# Mutating a nanobody against a DUF779 domain-containing protein

The target was a DUF779 domain-containing protein from Eubacteriales.

Target sequence: MQVLAHGLVAAMLKQVRQDRLGNLLFYIGEGCCDGTAPYLYENFIVEPTAVQIGSAYGVPVYTSQRLAALHTGKTLILTVITSVGDRFSIESDHGLQLVLLPQPRKDDI

Starting nanobody, numbered sequentially rather than by an antibody scheme: QVQLVESGGGLVQAGGSLRLSCAASGFTTLNYAVYWYRQAPGKEREWVAAIVMLRDLSEYADSVKGRFTISRDNAKNTVYLQMNSLKPEDTAVYYCYVVTYSQYWGQGTQVTVSA

Structure prediction before any mutation:
Amino acid sequence: MQVLAHGLVAAMLKQVRQDRLGNLLFYIGEGCCDGTAPYLYENFIVEPTAVQIGSAYGVPVYTSQRLAALHTGKTLILTVITSVGDRFSIESDHGLQLVLLPQPRKDDI
Amino acid sequence: QVQLVESGGGLVQAGGSLRLSCAASGFTTLNYAVYWYRQAPGKEREWVAAIVMLRDLSEYADSVKGRFTISRDNAKNTVYLQMNSLKPEDTAVYYCYVVTYSQYWGQGTQVTVSA
């Protein structure tokens, strides 16, 4: 499982850093209906079995062993949209929401 | 039905300017982000600029920072890319790409910058 961060994530992190000074991490957890859900946490202690699958703009990216294995060989794009509601994720304080998407294919256009 | 319509492409001399438009229809909310991508002949598609609707969040690829400006008109569901100080290297098909929980591509508009 590989995650690449879109440039909007860098812009979002700049906004978060205006009022969050702790250690940041991204966590890709279980989503609704067997999907994935990306979160941004401050000073969060991941479970001992968590897998670091990379980093985005110097912020480490973690997921569970199960999700890392389930998505072996896949590349996902981490990006940002306008929030639709409250979440337990730091970007929500700025009216934003992280999403994970499949890498855009050339053939999809 | 979601539709994206790019416009504003054309032929321009180096140092000139163009403004691209991406008009979106069929979306029920403005809870989305709009991206501009471009693809030159024989090259992979590359990201140019992006903006989140309803929030002051935008970003640019390093190759266009200071020359291109992305903006939005939420009342018209339209995003603009103002391209200044154009270079021959900016010659490409420019695509509008919209992200919600799904993803949508426009058909593209050609920009050609002559030396």

All structures and binding effects described here were computed, and it would take experiments to confirm them.

## Trial 1: I51V and V52D

The starting design, the first incumbent, received I51V and V52D in CDR2. I51 had no steady target contact, whereas V52 nestled against target L8, V80, I81 and T82. The predicted effect was strongly negative, and no reliable binding arrangement emerged. Burying a charged aspartate among mostly nonpolar residues was the likelier cause, although the mutations were not separated. Neither was kept.

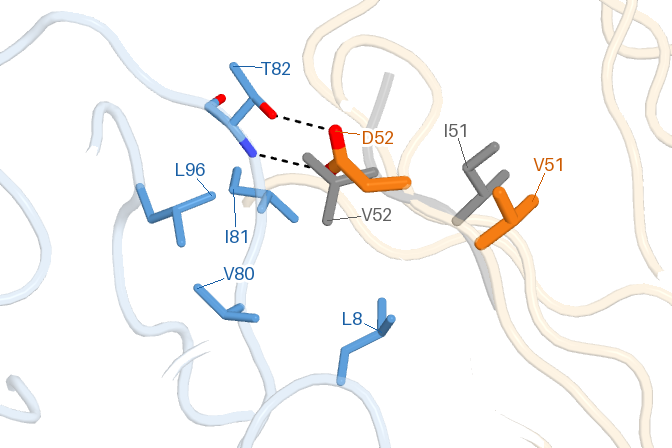
V52D and I51V near target L8, V80, I81, T82 and L96, with old side chains gray, new ones orange and target residues blue. These views use one predicted model apiece and draw its polar contacts as dashes; the discussion ignores those that don't recur across predictions.

## Trial 2: Y97F and T100A

In CDR3, Y97F altered a residue that grazed target L101 and P104, and T100A one that grazed target I81 and V99. The variant underperformed in silico and was dropped. F97 rested on target L101 and A100 brushed target I81, but hydrogen bonds from the binder's D56 backbone to target Q15 and from binder Y101 to target Q97 disappeared. Each mutation removed a hydroxyl, and the cost may have been indirect.

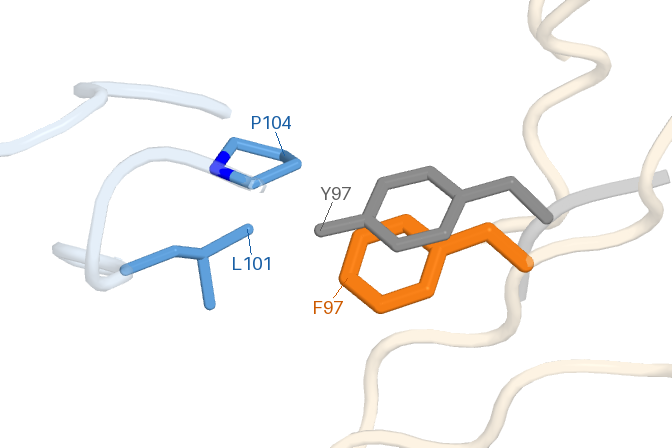
Y97F beside target L101 and P104.

## Trial 3: R55Y and Y101T

R55Y replaced a CDR2 arginine that lay against target T82, G95 and L96 and hydrogen-bonded to the G95 backbone. Y101T replaced the CDR3 tyrosine bonded to target Q97. Predicted binding was reduced, so the incumbent stayed. Y55 met target H94 and L96 without the backbone bond, and T101 only skimmed target L101. Binder N31 gained a bond to the target S83 backbone, while binder D56 lost its bond to target Q15. The missing polar contacts plausibly outweighed the gain.

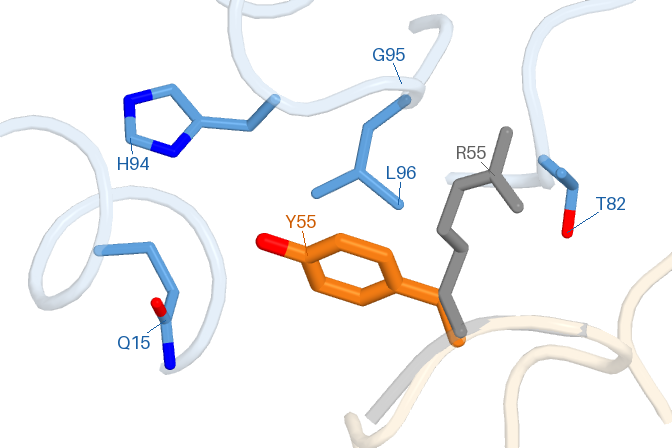
R55Y among target Q15, T82, H94, G95 and L96.

## Trial 4: E59L and V99P

E59L changed a CDR2 residue resting on target G7 and L8, and V99P a CDR3 residue resting on target I81 and L101. The modelled interface deteriorated sharply, leaving no dependable placement for the nanobody, and the pair was discarded. One mutation removed a charge and the other restricted the backbone, but this trial alone could not assign the damage.

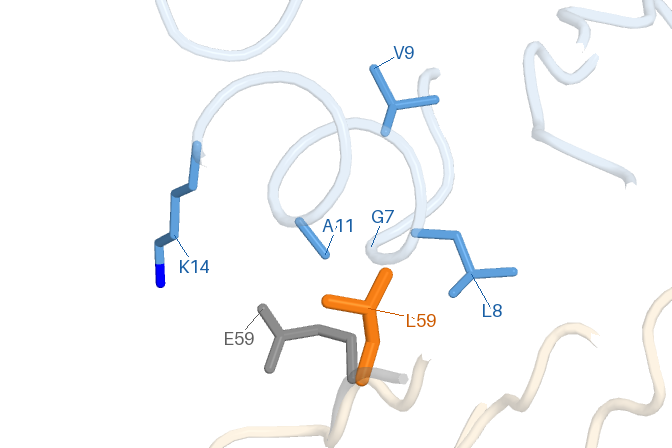
E59L, laid onto the earlier design's pose, near target G7, L8, V9, A11 and K14.

## Trial 5: I51N and T100R

I51N in CDR2 was paired with T100R in CDR3. I51 lacked a consistent target partner, and T100 only brushed target I81 and V99. The variant greatly underperformed the incumbent in silico and yielded no credible complex. Direct contacts did not explain this. The isoleucine at this position usually faces a nanobody's core, so a polar replacement may have unsettled CDR2.

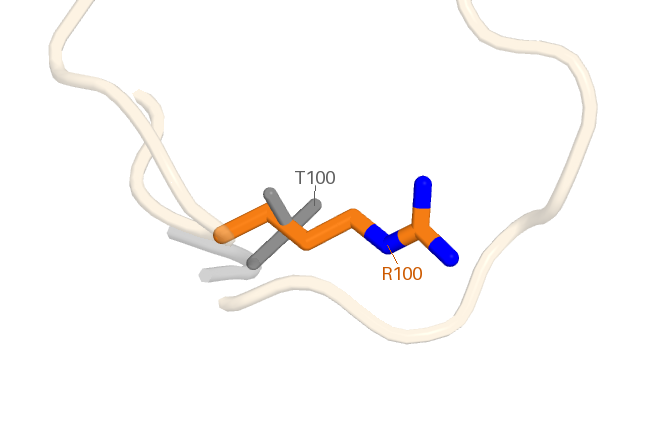
T100R, with no target residue close enough to be drawn.

## Trial 6: S58T and V99P

S58T added a methyl group to a CDR2 residue lightly touching target L8 and A11, while V99P replaced the valine against target I81 and L101. The predicted effect was negative, and neither was carried forward. T58 kept the light contacts, and P99 retained only target L101. CDR3 gained contacts with target L101 and P102, but CDR2 lost its packing against target V80 and its hydrogen bonds to target T82 and G95. A loosened CDR2 was a plausible cause, though either mutation could have produced it.

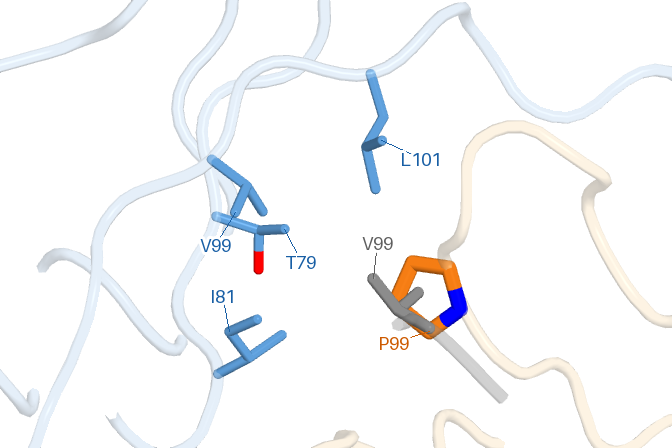
V99P near target T79, I81, V99 and L101.

## Trial 7: N31G and L54T

N31G removed a CDR1 side chain that leaned on target V84, and L54T shortened a CDR2 side chain that leaned on target T82. Predicted binding was greatly reduced, with no trustworthy pose, and the incumbent remained. Lost packing or the added flexibility of glycine could have been responsible.

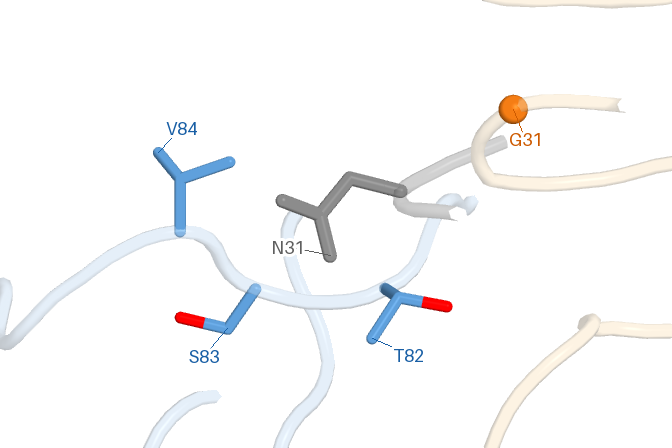
N31G, laid onto the earlier design's pose, beside target T82, S83 and V84.

## Trial 8: Y35D and S102T

Y35D replaced a CDR1 tyrosine that contacted target H6, L8 and T79 and hydrogen-bonded to T79. S102T altered a CDR3 serine with no steady partner. The modelled interface improved, and this variant became the incumbent. D35 formed a hydrogen bond to target H6, while T102 just reached target L101. A compact polar partner for the histidine may have suited this site better than a bulky ring, although the contribution of S102T was not isolated.

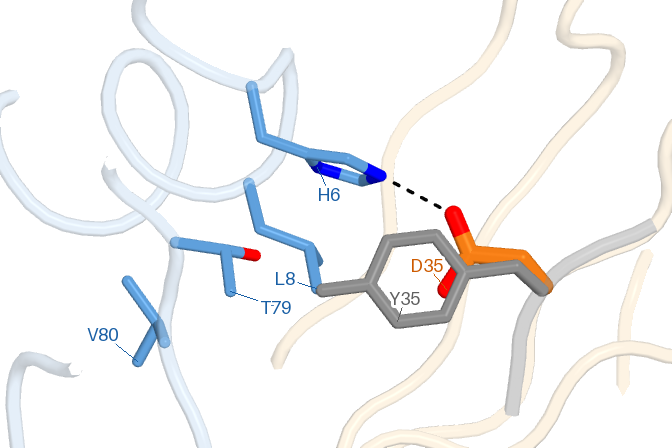
Y35D among target H6, L8, T79 and V80.

## Trial 9: D35S

D35S exchanged the aspartate bonded to target H6 for a smaller, neutral residue. Predicted binding was essentially unchanged, and D35 was retained. Serine also hydrogen-bonded to target H6, suggesting that a short polar side chain sufficed and that the negative charge was dispensable.

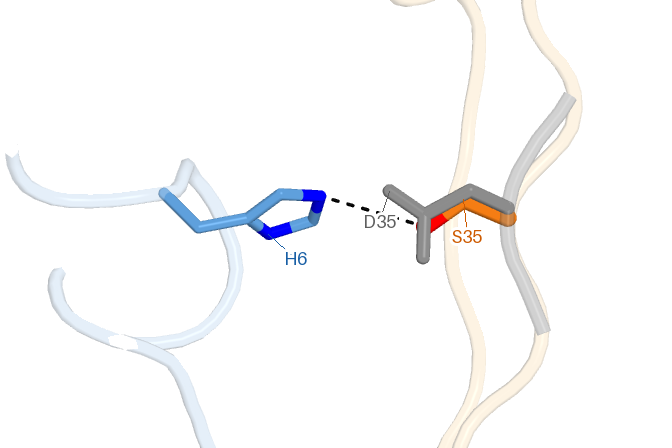
D35S beside target H6.

## Trial 10: M53N and S58Y

M53N and S58Y both fell in CDR2, where M53 bonded through its backbone to target T82 and S58 grazed target L8 and A11. The pair outperformed the incumbent in silico and was carried forward. N53 and Y58 made the same contacts as their predecessors. Elsewhere, the binder's Y32 backbone gained a hydrogen bond to target T82 and binder V52 reached target L96, while binder L54 and Y101 lost their packing against target T82 and V84, respectively. The benefit may have come from a subtle reseating of the loops.

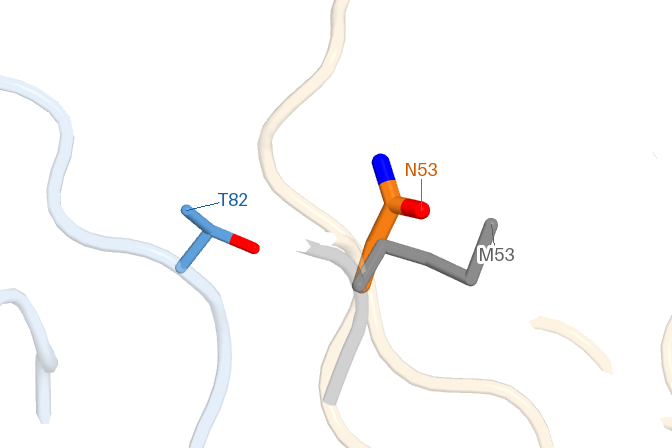
M53N beside target T82.

## Trial 11: A33S

A33S added a hydroxyl to a CDR1 alanine in faint contact with target L8, V80 and I81. The predicted effect was about neutral, so alanine stayed. S33 settled against target I81 and hydrogen-bonded to the target V80 backbone. The new bond perhaps only repaid the cost of stripping water from the hydroxyl.

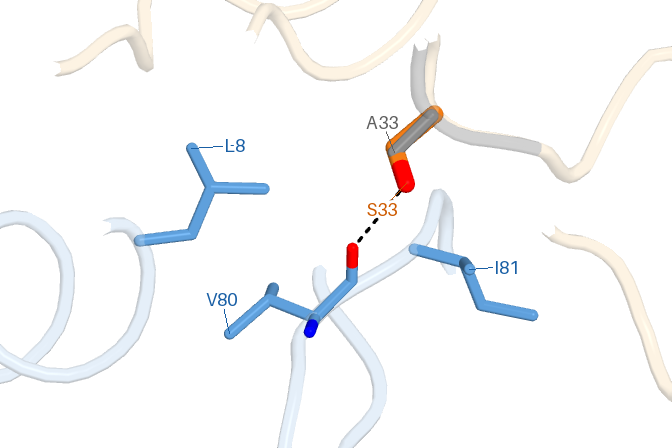
A33S near target L8, V80 and I81.

## Trial 12: V99P

V99P was made alone, at a CDR3 valine that now rested on target L101. Predicted binding was improved, and the proline joined the incumbent. P99 made only glancing contact with target L101, but binder Y101 came to lie against target P102. Proline may have favored a useful loop shape. The contrast with trials 4 and 6 suggested that its companion mutations, or the earlier background, had mattered there.

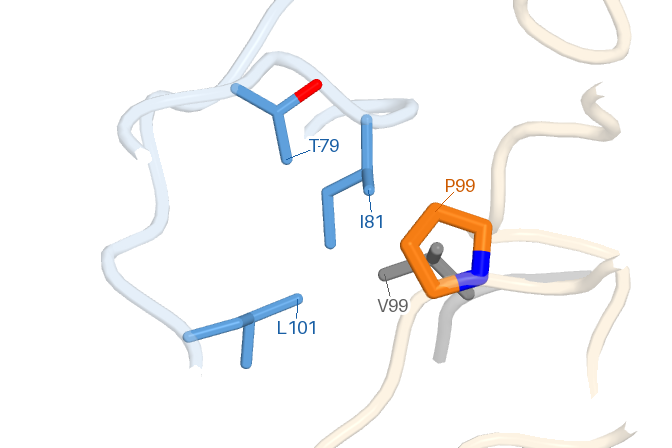
V99P near target T79, I81 and L101.

## Trial 13: E59L

E59L was also made alone, replacing the CDR2 glutamate that lay against target G7. The predicted effect was strongly negative: the nanobody could not be placed reliably, and E59 was kept. This mutation could therefore have accounted for trial 4. The modest contact did not explain so large a loss, although a nonpolar leucine may have been ill suited to a site at the start of a target helix, where negative charge is often favorable.

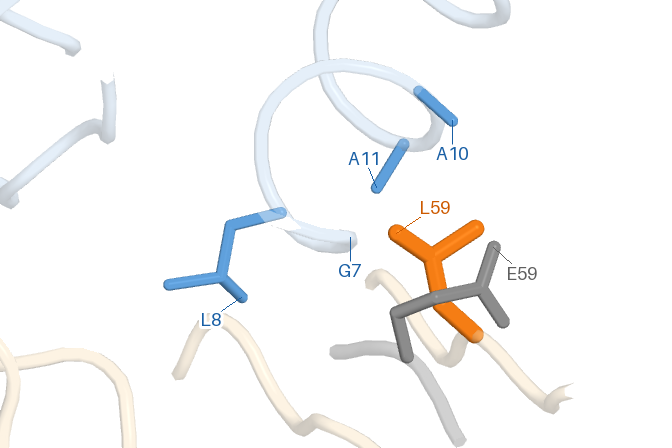
E59L near target G7, L8, A10 and A11.

## Trial 14: R55K and Q103Y

R55K changed the arginine that touched target T82, G95 and L96 and bonded to the G95 backbone. Q103Y changed a CDR3 glutamine bonded to the target backbone at P102, Q103 and R105. The modelled interface deteriorated severely, and both were rejected. K55 still met target G95 and L96, and Y103 rested on target P102, but neither preserved those hydrogen bonds. Binder D56 also lost its bond to target Q15. Retaining charge or packing apparently could not replace precise polar geometry, though each mutation's share remained unknown.

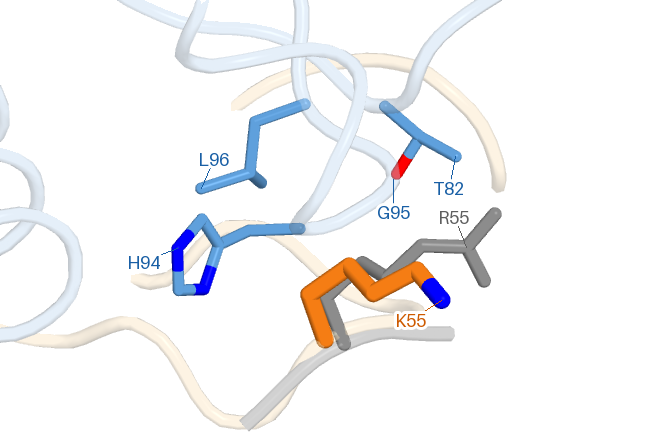
R55K among target T82, H94, G95 and L96.

## Trial 15: Y58A

Y58A removed the ring from a CDR2 residue that only skimmed target L8 and A11. Predicted binding was reduced, and tyrosine stayed. A58 kept the same faint contacts, yet binder N31 and L57 lost packing against target T82 and V80, respectively, and the bond from binder D56 to target Q15 vanished. The tyrosine probably supported the binding loops indirectly.

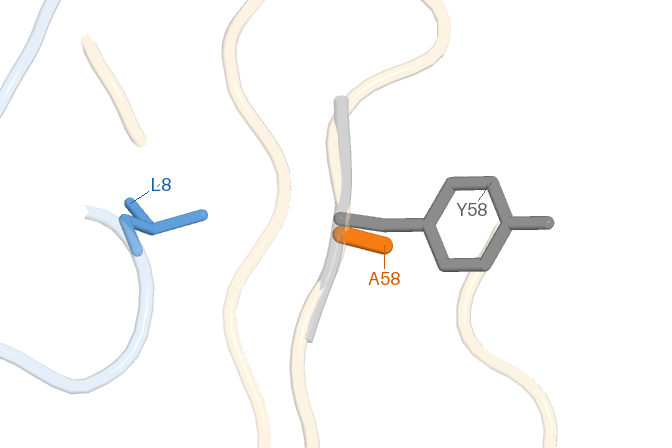
Y58A beside target L8.

## Trial 16: V52W and P99L

V52W enlarged the CDR2 valine surrounded by target L8, V80, I81 and T82, while P99L replaced the CDR3 proline that grazed target L101. In silico, the variant underperformed the incumbent by a wide margin, and no convincing complex formed. Tryptophan was probably too large for the valine's site, and losing the proline may have added to the cost.

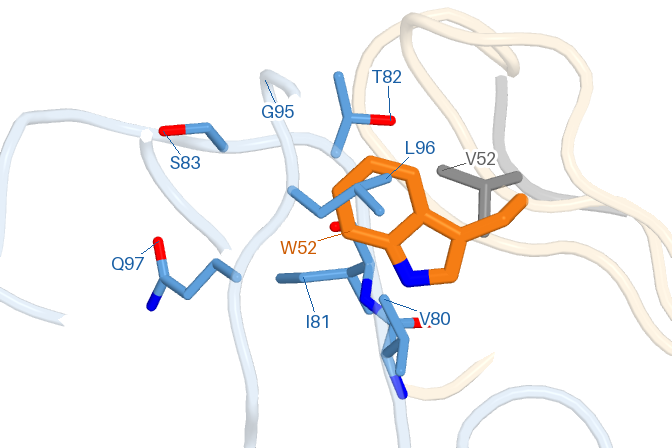
V52W, laid onto the earlier design's pose, among target V80, I81, T82, S83, G95, L96 and Q97.

## Trial 17: D35N and V52Y

D35N neutralized the CDR1 partner of target H6, and V52Y put a ring where valine met target L8, V80, I81 and T82. Predicted binding was drastically reduced, with no reliable orientation, and the incumbent stood. Because neutral serine had been tolerated at binder position 35, crowding at position 52 was the more likely explanation.

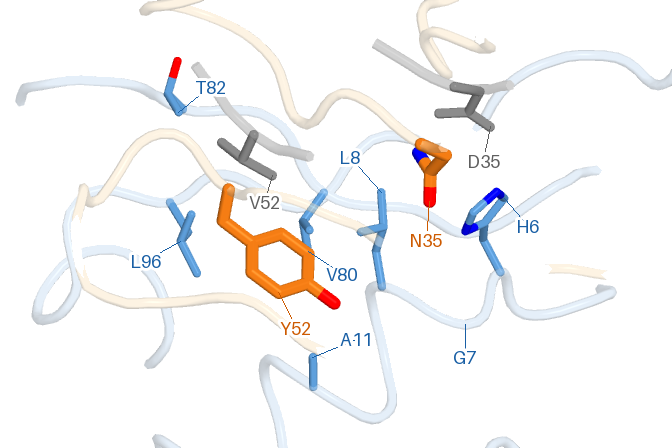
V52Y and D35N near target H6, G7, L8, A11, V80, T82 and L96.

## Trial 18: N53Q and R55F

In CDR2, N53Q lengthened the residue whose backbone bonded to target T82. R55F replaced the arginine lying along target T82, G95 and L96. The modelled interface deteriorated, and the pair was set aside. Q53 kept its backbone bond, but F55 lay against target H94 and L96 without bonding to G95, much as tyrosine had. A new bond from binder N31 to the target S83 backbone apparently did not compensate. Every replacement for R55 had lost the G95 bond, suggesting a need for arginine's reach and hydrogen-bond donors.

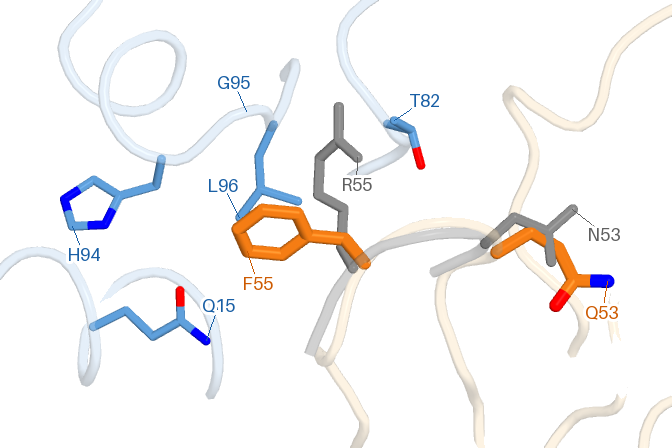
R55F and N53Q among target Q15, T82, H94, G95 and L96.

## Trial 19: L57H

L57H replaced a CDR2 leucine seated among target L8, A11, M12, Q15, V80 and L96. The predicted effect was strongly negative, no dependable binding arrangement remained, and leucine was retained. Histidine's flat, polar ring was presumably a poor match for this largely hydrophobic patch between the target's helix and strands.

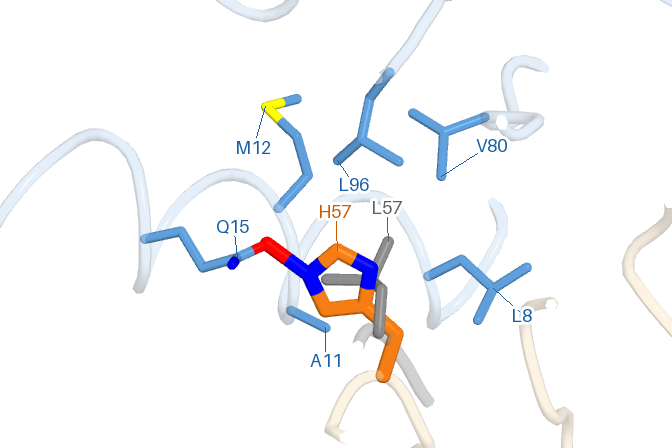
L57H among target L8, A11, M12, Q15, V80 and L96.

## The final design

The best design was the incumbent from trial 12, carrying Y35D, M53N, S58Y, V99P and S102T. It far outperformed the starting nanobody in silico, and its interface was predicted with confidence.

Final sequence: QVQLVESGGGLVQAGGSLRLSCAASGFTTLNYAVDWYRQAPGKEREWVAAIVNLRDLYEYADSVKGRFTISRDNAKNTVYLQMNSLKPEDTAVYYCYVPTYTQYWGQGTQVTVSA

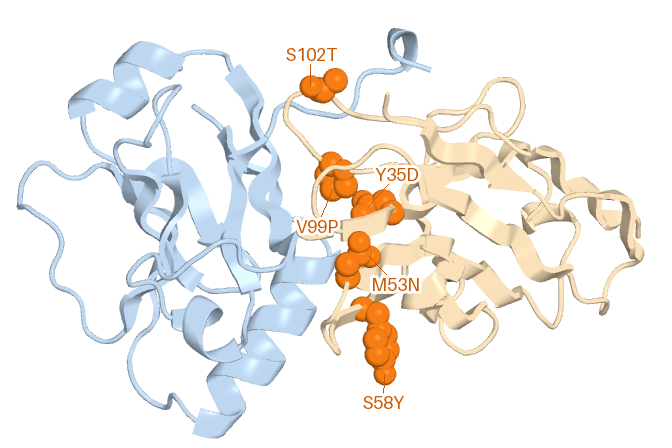
The whole final complex, with the target pale blue, the binder pale orange and side chains that differ from the start as orange spheres.

## What this target wants from a binder

The predictions favored aliphatic side chains at binder positions 52 and 57, with valine and leucine covering the patch around target L8 and V80. Around them, they favored R55 and Q103 for hydrogen bonds to the target backbone, E59 beside target G7, and a short polar residue at position 35, aspartate or serine, facing target H6. Tyrosine at 58 and proline at 99 were preferred despite little direct contact, probably for their influence on loop shape.

The modelled interface also rested on backbone hydrogen bonds from binder Y32 and N53 to target T82 and from binder D56 to target Q15. In the framework, which was never mutated, W47 met target H6 and G7, while R45, Y95 and W105 gathered around target I109.

The predictions disfavored histidine at binder position 57, alanine at 58 and leucine at 59, each tested alone. They also argued against a charged or aromatic residue at 52 and against replacing I51, R55 or Q103, although that evidence came from paired mutations.